# Designing a nanobody against a bacterial YciI family protein

An arginine on a helix marks this site on a bacterial YciI family protein. Its side chain offers both a positive charge and a long stem to pack against. Nearby lie a hydrophobic patch and a strand bearing another arginine and a tryptophan.

Target sequence: MSRHFLLFYDAAPSYLERRAAHREEHLERAWAAHRRGELVLGGALAEPVDGAVLLFRADGPQVVEEFARKDPYVINGLVTRWRVREWTTVVGETSATPVYPGRPASGDAKRH

Starting nanobody, 112 residues: EVQLVESGGGLVQAGGSLRLSCVASGILVEDNIMAWYRQPPGNERDWVATIVDDKTGYADSVKGRFTVSRDNAKNTLYLQMNSLEPEDTATYYCWDMTSRIWGQGTLVTVSS

The two are predicted to dock like this:
């Protein structure tokens, strides 16, 4: 589990009104994924609350796509669209491919 | 190219039933997150139902009356509508979340 993926949710207009009915199950699934070392961080965007971003650590996008497909927020129409993008993290102690000032990455030293 | 073609709409009396169909091409309904939306006259599109893998979700206004299903051999999504009410009058649209493609819609009119 050395790669990072971002899961982006677009929220339905009724998201804040309707999420209470599904939030317990959503959070149970999210915290379970966190305990498995898959979900690193997740949360709603603010001002406006029109989406969410979830950061995963995984070997491929399949575990992230499965999370979304079985998410009660998706199943119950609180999310109108989701997408998964790999995020090449290069800064931070938990980054997948750290790059430091003053040192070329080994792959970068050979690319021109 | 992704295409979704709805059919099965028509005029029905309150308490009656209709089954809507959505024939897909360019995608497999079994591999995608498929949904039904409806647009009442003079209003915006409202979410009705979602099907993904073995899970379904329904808007509160249709729970217990409507059933979403699919026939993978025919690549077709269905909406079985029972106990129809005048407020179910709308144009019904098939939706694929991944491609973000809408069908053309099929009109359902429920008379009192």
């Amino acid at each position: 589990m050395s790669r990072h993926f971002l899961l982006f949710y677009d929220a339905a207009p009724s998201y804040l009104e309707r999420r209470a009915a599904h939030r317990e199950e959503h959070l149970e699934r999210a915290w379970a994924a966190h305990r498995r070392g898959e979900l690193v961080l997740g949360g709603a965007l603010a001002e406006p609350v029109d989406g969410a971003v979830l950061l995963f650590r995984a070997d491929g996008p399949q575990v992230v796509e499965e999370f979304a497909r079985k998410d009660p927020y998706v199943i119950n129409g609180l999310v109108t669209r989701w997408r998964v993008r790999e995020w090449t993290t290069v800064v931070g102690e938990t980054s997948a491919t750290p790059v430091y000032p003053g040192r070329p990455a080994s792959g970068d030293a050979k690319r021109h | 190219e992704v295409q979704l073609v709805e059919s099965g709409g028509g005029l029905v009396q309150a308490g009656g039933s209709l089954r809507l169909s959505c024939v897909a091409s360019g995608i497999l309904v079994e591999d995608n997150i498929m949904a039904w939306y409806r647009q009442p006259p003079g209003n915006e599109r409202d979410w009705v139902a979602t099907i993904v893998d073995d899970k379904t979700g329904y808007a509160d206004s249709v729970k217990g009356r409507f059933t979403v299903s699919r026939d993978n051999a025919k690549n077709t999504l269905y909406l079985q509508m029972n106990s129809l009410e005048p407020e179910d009058t709308a144009t019904y649209y098939c939706w694929d979340m991944t491609s973000r493609i809408w069908g053309q819609g099929t009109l359902v009119t429920v008379s009192s």

Every structure and binding outcome here is a computational prediction, with no measurement behind it. Numbering runs sequentially along each chain rather than following an antibody scheme.

The helix arginine is target Arg69. At the start, it hydrogen-bonds to the backbone of binder Asp31, forms a salt bridge with binder Asp53, and packs against binder Ile33 and Val52. The binder's framework Trp47 rests on target Arg18, Asn76 and Gly77, while its CDR3 loop reaches the strand at target Thr80 and Arg81.

All substitutions are in the binder. Each trial is made on, and compared with, the baseline, meaning the best design so far.

## CDR2 along the helix and CDR3 at the strand

Trial 1 makes Lys55→Met + Thr56→Ile in CDR2, and predicted affinity is much higher. Lys55 packs on target Ile75, whereas Met55 packs on both Ile75 and Lys70. Methionine keeps a long, flexible chain but drops the positive charge, which plausibly suits a hydrophobic spot beside a target lysine. Position 56 only grazes Ile75 before and after, though its contribution cannot be separated. Both substitutions enter the baseline.

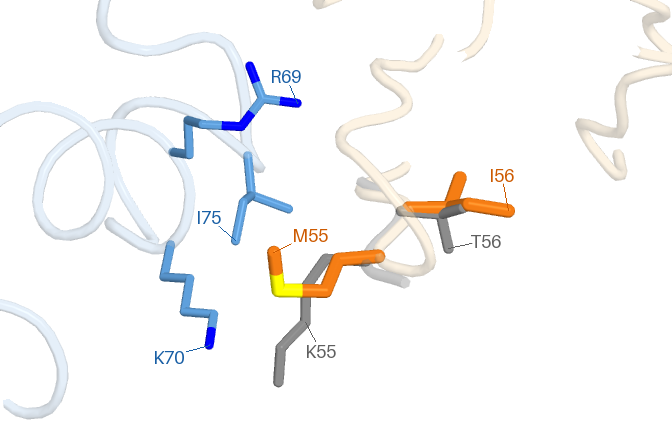
Lys55→Met + Thr56→Ile beside target Arg69, Lys70 and Ile75, with old side chains gray, new ones orange and target residues blue. Here and below, any dashes link polar atoms that lie close in one sampled model; the text goes by what most predictions agree on, which may be fewer bonds.

Trial 2 makes Asp53→Gln + Met55→Tyr + Met97→Leu, and the modelled interface deteriorates sharply. Neutral glutamine cannot keep Asp53's salt bridge to target Arg69, and branched leucine may fit target Thr80 and Arg81 less well than methionine. No reliable pose emerges, so these explanations rest on the old contacts alone.

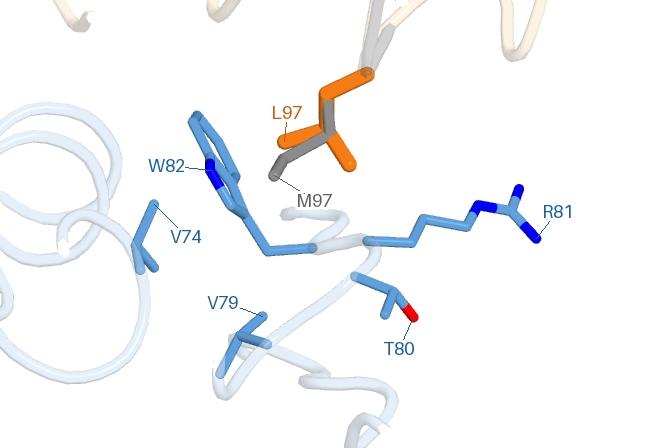
Met97→Leu, overlaid on the baseline pose, near target Thr80, Arg81 and Trp82.

In trial 3, Met55→Tyr + Arg100→Phe greatly reduces predicted binding. Binder Arg100, in CDR3, packs on target Arg81 despite their like charges. Removing that repulsion might seem helpful, but with rings at both positions the binder has no dependable placement. Either substitution could be responsible.

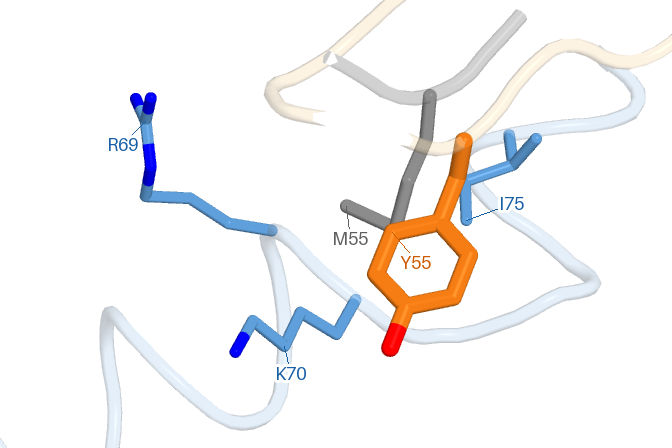
Met55→Tyr beside target Arg69, Lys70 and Ile75.

Trial 4 tests Gly57→Asn + Tyr58→Val in CDR2, giving much lower predicted affinity and an uncertain pose. The original residues only brush the target, Gly57 at Ile75 and Asn76, and Tyr58 at Asn76. Such light contacts do not explain the loss, although glycine may allow a backbone shape or close approach that other residues hinder.

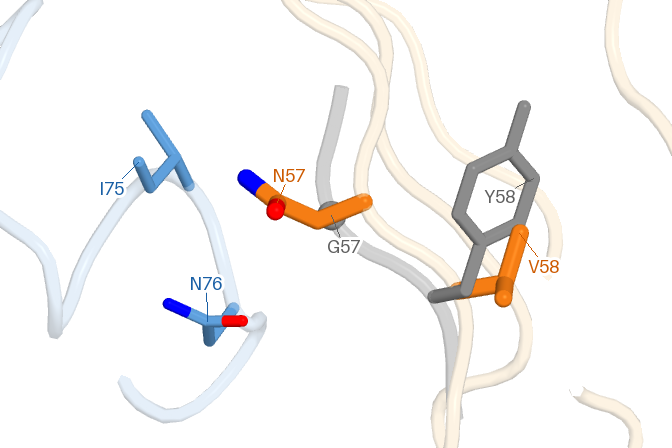
Gly57→Asn + Tyr58→Val near target Ile75 and Asn76.

## CDR1 and CDR2 around target Arg69

With Ile33→Ser + Val52→Leu + Gly57→Pro in trial 5, the modelled interface deteriorates badly, leaving no credible pose. In the baseline, CDR1's Ile33 packs on target Trp82, and Val52 on target Arg69 and Ile75. Serine gives up hydrophobic surface, leucine adds bulk and proline constrains the backbone, any of which could disturb the fit.

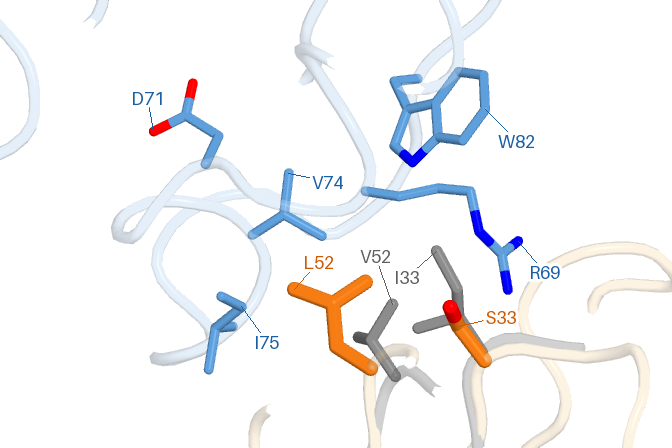
Val52→Leu + Ile33→Ser, overlaid on the baseline pose, near target Arg69, Ile75 and Trp82.

Trial 6 combines Ile33→Pro + Thr50→Phe, and predicted binding falls steeply. The binder's small Thr50 packs on target Ile75, where a phenyl ring may not have room. Proline also removes a backbone NH at the residue that meets target Trp82. The variant cannot be placed with confidence.

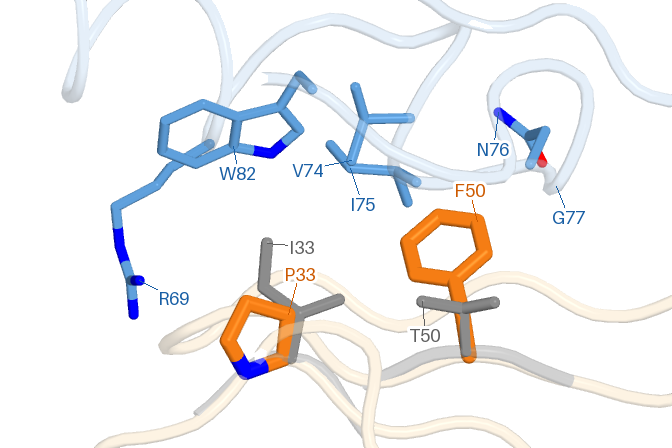
Thr50→Phe + Ile33→Pro, overlaid on the baseline pose, near target Val74, Ile75 and Trp82.

For Ile33→Lys + Asp53→Ser, trial 7, predicted affinity is far lower and the pose is unresolved. The pair removes the salt bridge to target Arg69 and replaces a hydrophobic contact on Trp82 with a positive side chain. Both changes make the binder more positive, probably a poor match for this basic surface.

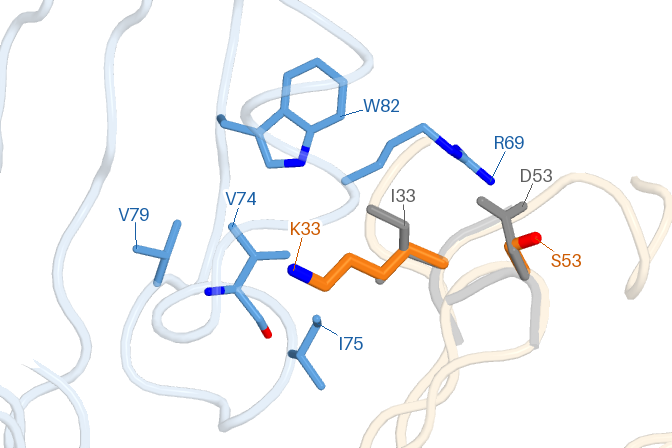
Ile33→Lys + Asp53→Ser, overlaid on the baseline pose, near target Arg69, Val74 and Trp82.

## The strand and the charged face of the helix

Trial 8 makes Asp53→Glu + Trp95→Gln + Met97→Phe, and the modelled interface improves. Glu53, one carbon longer than aspartate, forms salt bridges with target Lys70 as well as Arg69, although it approaches the like-charged Glu66. In CDR3, Phe97 keeps methionine's packing on target Thr80 and Arg81 and adds Trp82. Binder Ile33 meanwhile shifts its packing from Trp82 to Arg69. Trp95 only skims target Thr80, and Gln95 makes no lasting contact.

Wider charge pairing and a ring against the strand are both plausible gains, but the trial does not separate them. All three substitutions join the baseline.

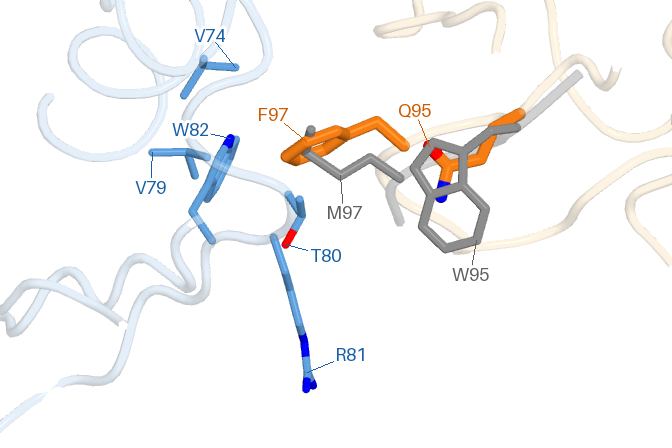
Met97→Phe + Trp95→Gln near target Thr80, Arg81 and Trp82.

Trial 9 introduces Glu53→Tyr + Met55→Val, and predicted binding is strongly reduced, with no trustworthy pose. Tyrosine lacks the charge that pairs with target Arg69 and Lys70. Valine remains hydrophobic but may be too short to span target Lys70 and Ile75 as methionine does.

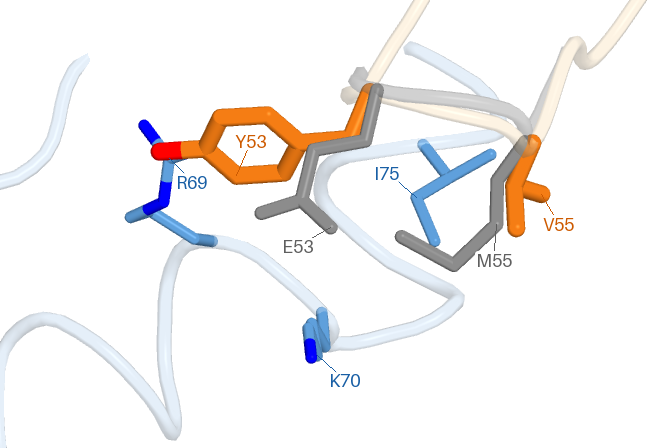
Glu53→Tyr + Met55→Val, overlaid on the baseline pose, beside target Arg69, Lys70 and Ile75.

In trial 10, Asp31→Glu + Ile33→Val + Phe97→His gives much lower predicted affinity. In this baseline Asp31 only grazes target Arg69, while Ile33 packs on it. Valine trims that packing surface, and histidine offers the strand a smaller, more polar ring. Weaker packing is a reasonable guess, but no firm pose is available to check it.

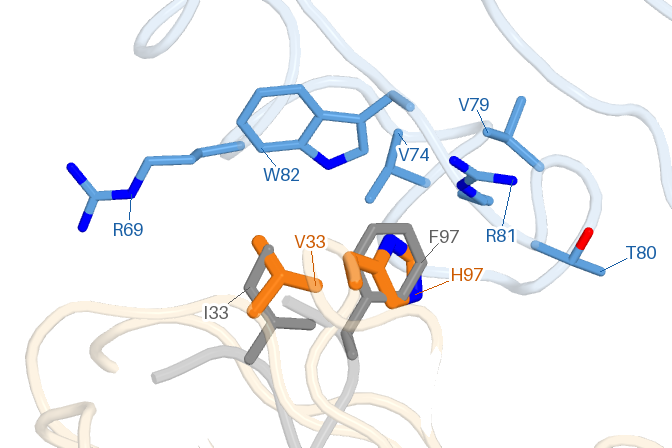
Phe97→His + Ile33→Val near target Arg69, Thr80, Arg81 and Trp82.

Trial 11 makes Met55→Lys + Phe97→Arg + Arg100→Gln, and the modelled interface deteriorates so far that its pose is uncertain. Glutamine removes a positive charge near target Arg81, but Arg97 brings one back, and Lys55 restores another near target Lys70. The starting design accommodates Lys55, so that residue does not by itself rule out a pose.

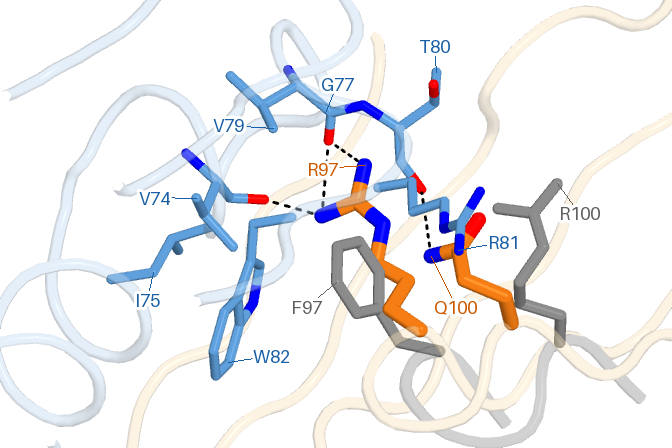
Phe97→Arg + Arg100→Gln near target Thr80, Arg81 and Trp82.

With Phe97→Trp + Arg100→Tyr in trial 12, predicted binding drops heavily and no convincing pose remains. Both original residues pack on target Arg81. Aromatic rings often stack well against arginine, but these two may crowd the strand, or binder Arg100 may contribute more than its charge suggests.

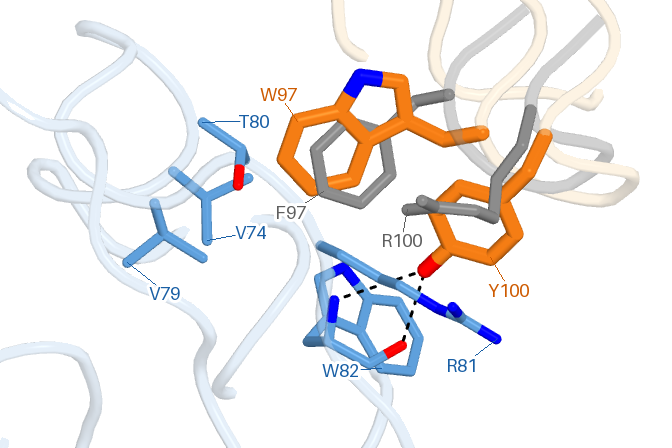
Phe97→Trp + Arg100→Tyr near target Thr80, Arg81 and Trp82.

Trial 13 tries Asp31→Glu + Ile56→Leu + Phe97→Tyr, and predicted affinity is far lower. All three are conservative, and Asp31 and Ile56 make only glancing contact with target Arg69 and Ile75, respectively. Tyrosine's hydroxyl might lack room or a partner where Phe97 meets the strand, but the variant has no reliable pose to show this.

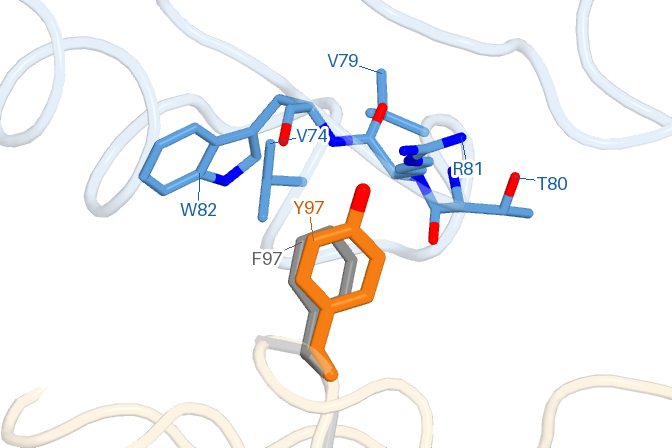
Phe97→Tyr, overlaid on the baseline pose, near target Thr80, Arg81 and Trp82.

Under Ile56→Ala + Gly57→Ser + Phe97→Tyr, trial 14, the modelled interface deteriorates severely and again lacks a settled pose. Tyr97 recurs with different companions, which strengthens suspicion of its hydroxyl. The evidence stays indirect, since the two CDR2 residues at the edge of target Ile75 also change.

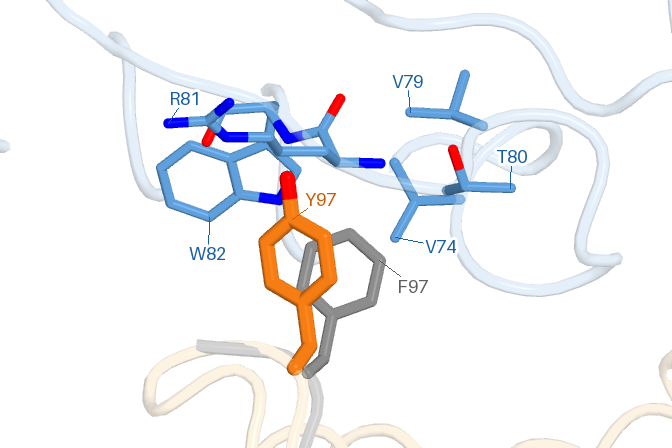
Phe97→Tyr, superimposed on the baseline pose, beside target Val79, Thr80, Arg81 and Trp82.

## The CDR2 face over target Ile75

Trial 15 makes Met55→Tyr + Gly57→Ala + Phe97→Leu, and predicted binding is greatly reduced. Leucine is hydrophobic but lacks the flat face that Phe97 lays against target Thr80, Arg81 and Trp82. The other substitutions add bulk near target Ile75. With the binder's placement uncertain, the cause could lie in either loop.

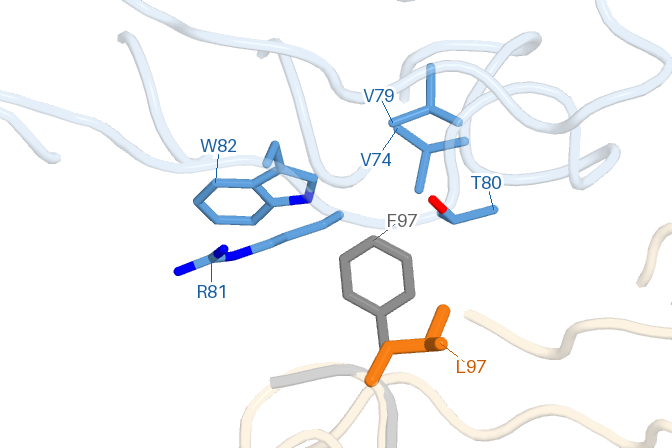
Phe97→Leu, overlaid on the baseline pose, near target Thr80, Arg81 and Trp82.

In trial 16, Asp31→Gln + Thr50→Asp + Val52→Thr leaves predicted affinity much lower, without a dependable pose. Thr50 and Val52 both pack on target Ile75, so the variant brings a charge and a hydroxyl to a hydrophobic side chain. Shielding those groups from water is probably costly, even on a generally basic site. Gln31 also removes a negative charge near target Arg69.

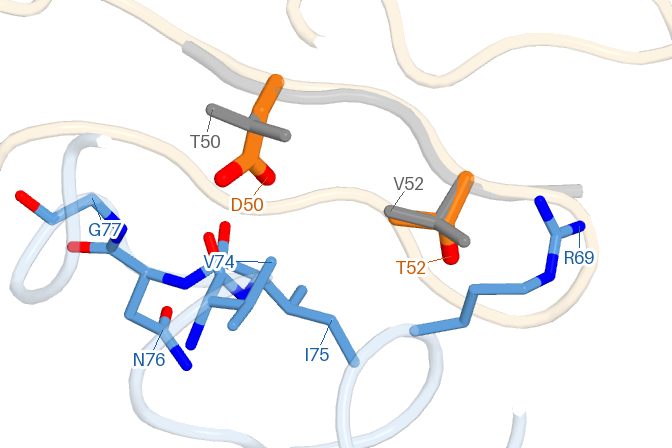
Thr50→Asp + Val52→Thr, overlaid on the baseline pose, near target Arg69, Val74 and Ile75.

Trial 17 combines Glu53→Val + Met55→Trp + Tyr58→Asp, and the modelled interface deteriorates drastically. Valine cannot form salt bridges with target Arg69 and Lys70, tryptophan puts a bulky ring where methionine meets Lys70 and Ile75, and aspartate replaces the ring that brushes target Asn76. No clear pose survives to distinguish these effects.

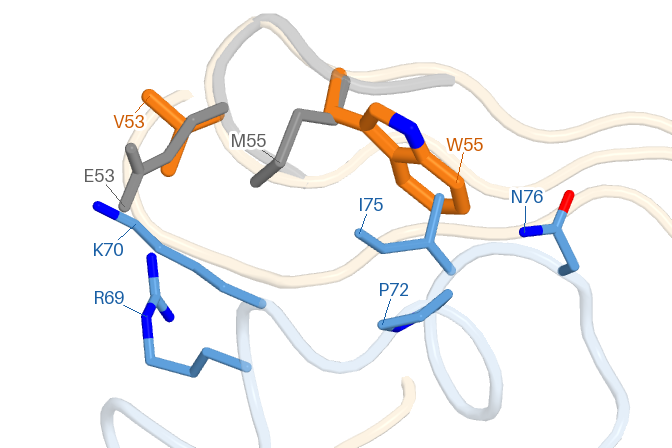
Met55→Trp + Glu53→Val, overlaid on the baseline pose, beside target Arg69, Lys70 and Ile75.

For Glu53→Asp + Met55→Tyr, trial 18, predicted affinity is lower. Here the pose holds: Asp53 pairs with target Arg69 and Lys70 and is no longer close to Glu66, while Tyr55 packs on Lys70 and Ile75. The contacts therefore do not explain the decline, which may reflect subtler geometry. Tyrosine evidently can fit at position 55, so it need not be what unsettles the earlier variants carrying it.

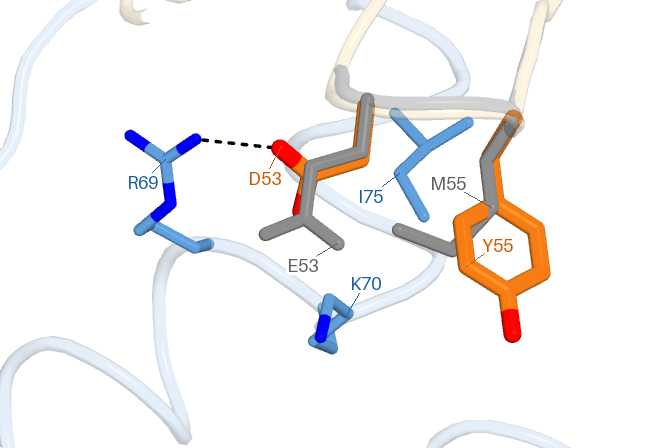
Glu53→Asp + Met55→Tyr beside target Arg69, Lys70 and Ile75.

Trial 19 tests Asp31→Glu + Ile56→Phe + Gly57→Tyr, and predicted binding is sharply reduced, with the pose undetermined. All three original residues touch the target only lightly. Adjacent rings near target Ile75 and Asn76 may crowd the interface or reshape CDR2.

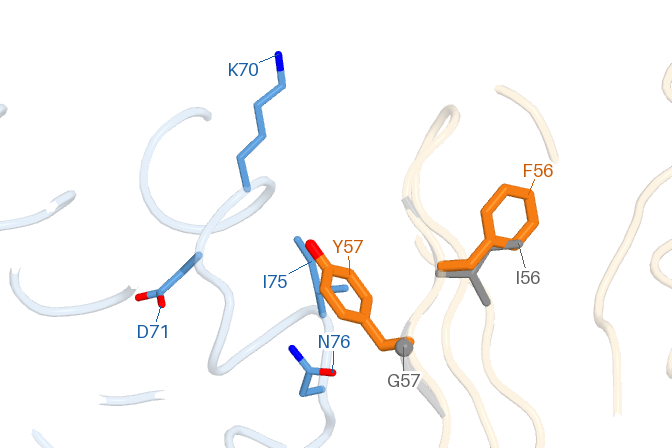
Gly57→Tyr + Ile56→Phe, overlaid on the baseline pose, near target Lys70, Ile75 and Asn76.

## The whole interface

The best design is the baseline from trial 8, carrying Asp53→Glu + Lys55→Met + Thr56→Ile + Trp95→Gln + Met97→Phe. Its predicted binding is much improved over the start, and its modelled interface is moderately confident.

Final sequence: EVQLVESGGGLVQAGGSLRLSCVASGILVEDNIMAWYRQPPGNERDWVATIVEDMIGYADSVKGRFTVSRDNAKNTLYLQMNSLEPEDTATYYCQDFTSRIWGQGTLVTVSS

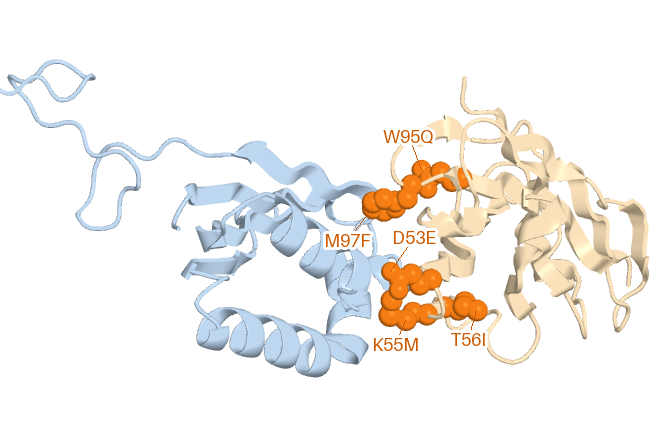
The final complex, with the target pale blue, the binder pale orange and side chains that differ from the start as orange spheres.

Along the helix, the predictions favor an acid at binder position 53, facing target Arg69 and Lys70, and a flexible, uncharged chain at 55, spanning Lys70 and Ile75. Glutamate and methionine are the best pairing tried. Compact Ile33, Thr50 and Val52 supply the packing around target Arg69 and Ile75, while binder Trp47, never varied, covers target Arg18, Asn76 and Gly77.

At the strand, the predictions favor phenylalanine at binder position 97, against target Thr80, Arg81 and Trp82, with binder Arg100 retained despite its charge. Because every trial changes several residues, these preferences are inferences from combinations. They argue against losing the acid at 53, adding positive charge at 33, 55 or 97, putting bulkier or more polar groups at 50 and 52, and replacing Gly57. At 97, larger or more polar rings are best avoided.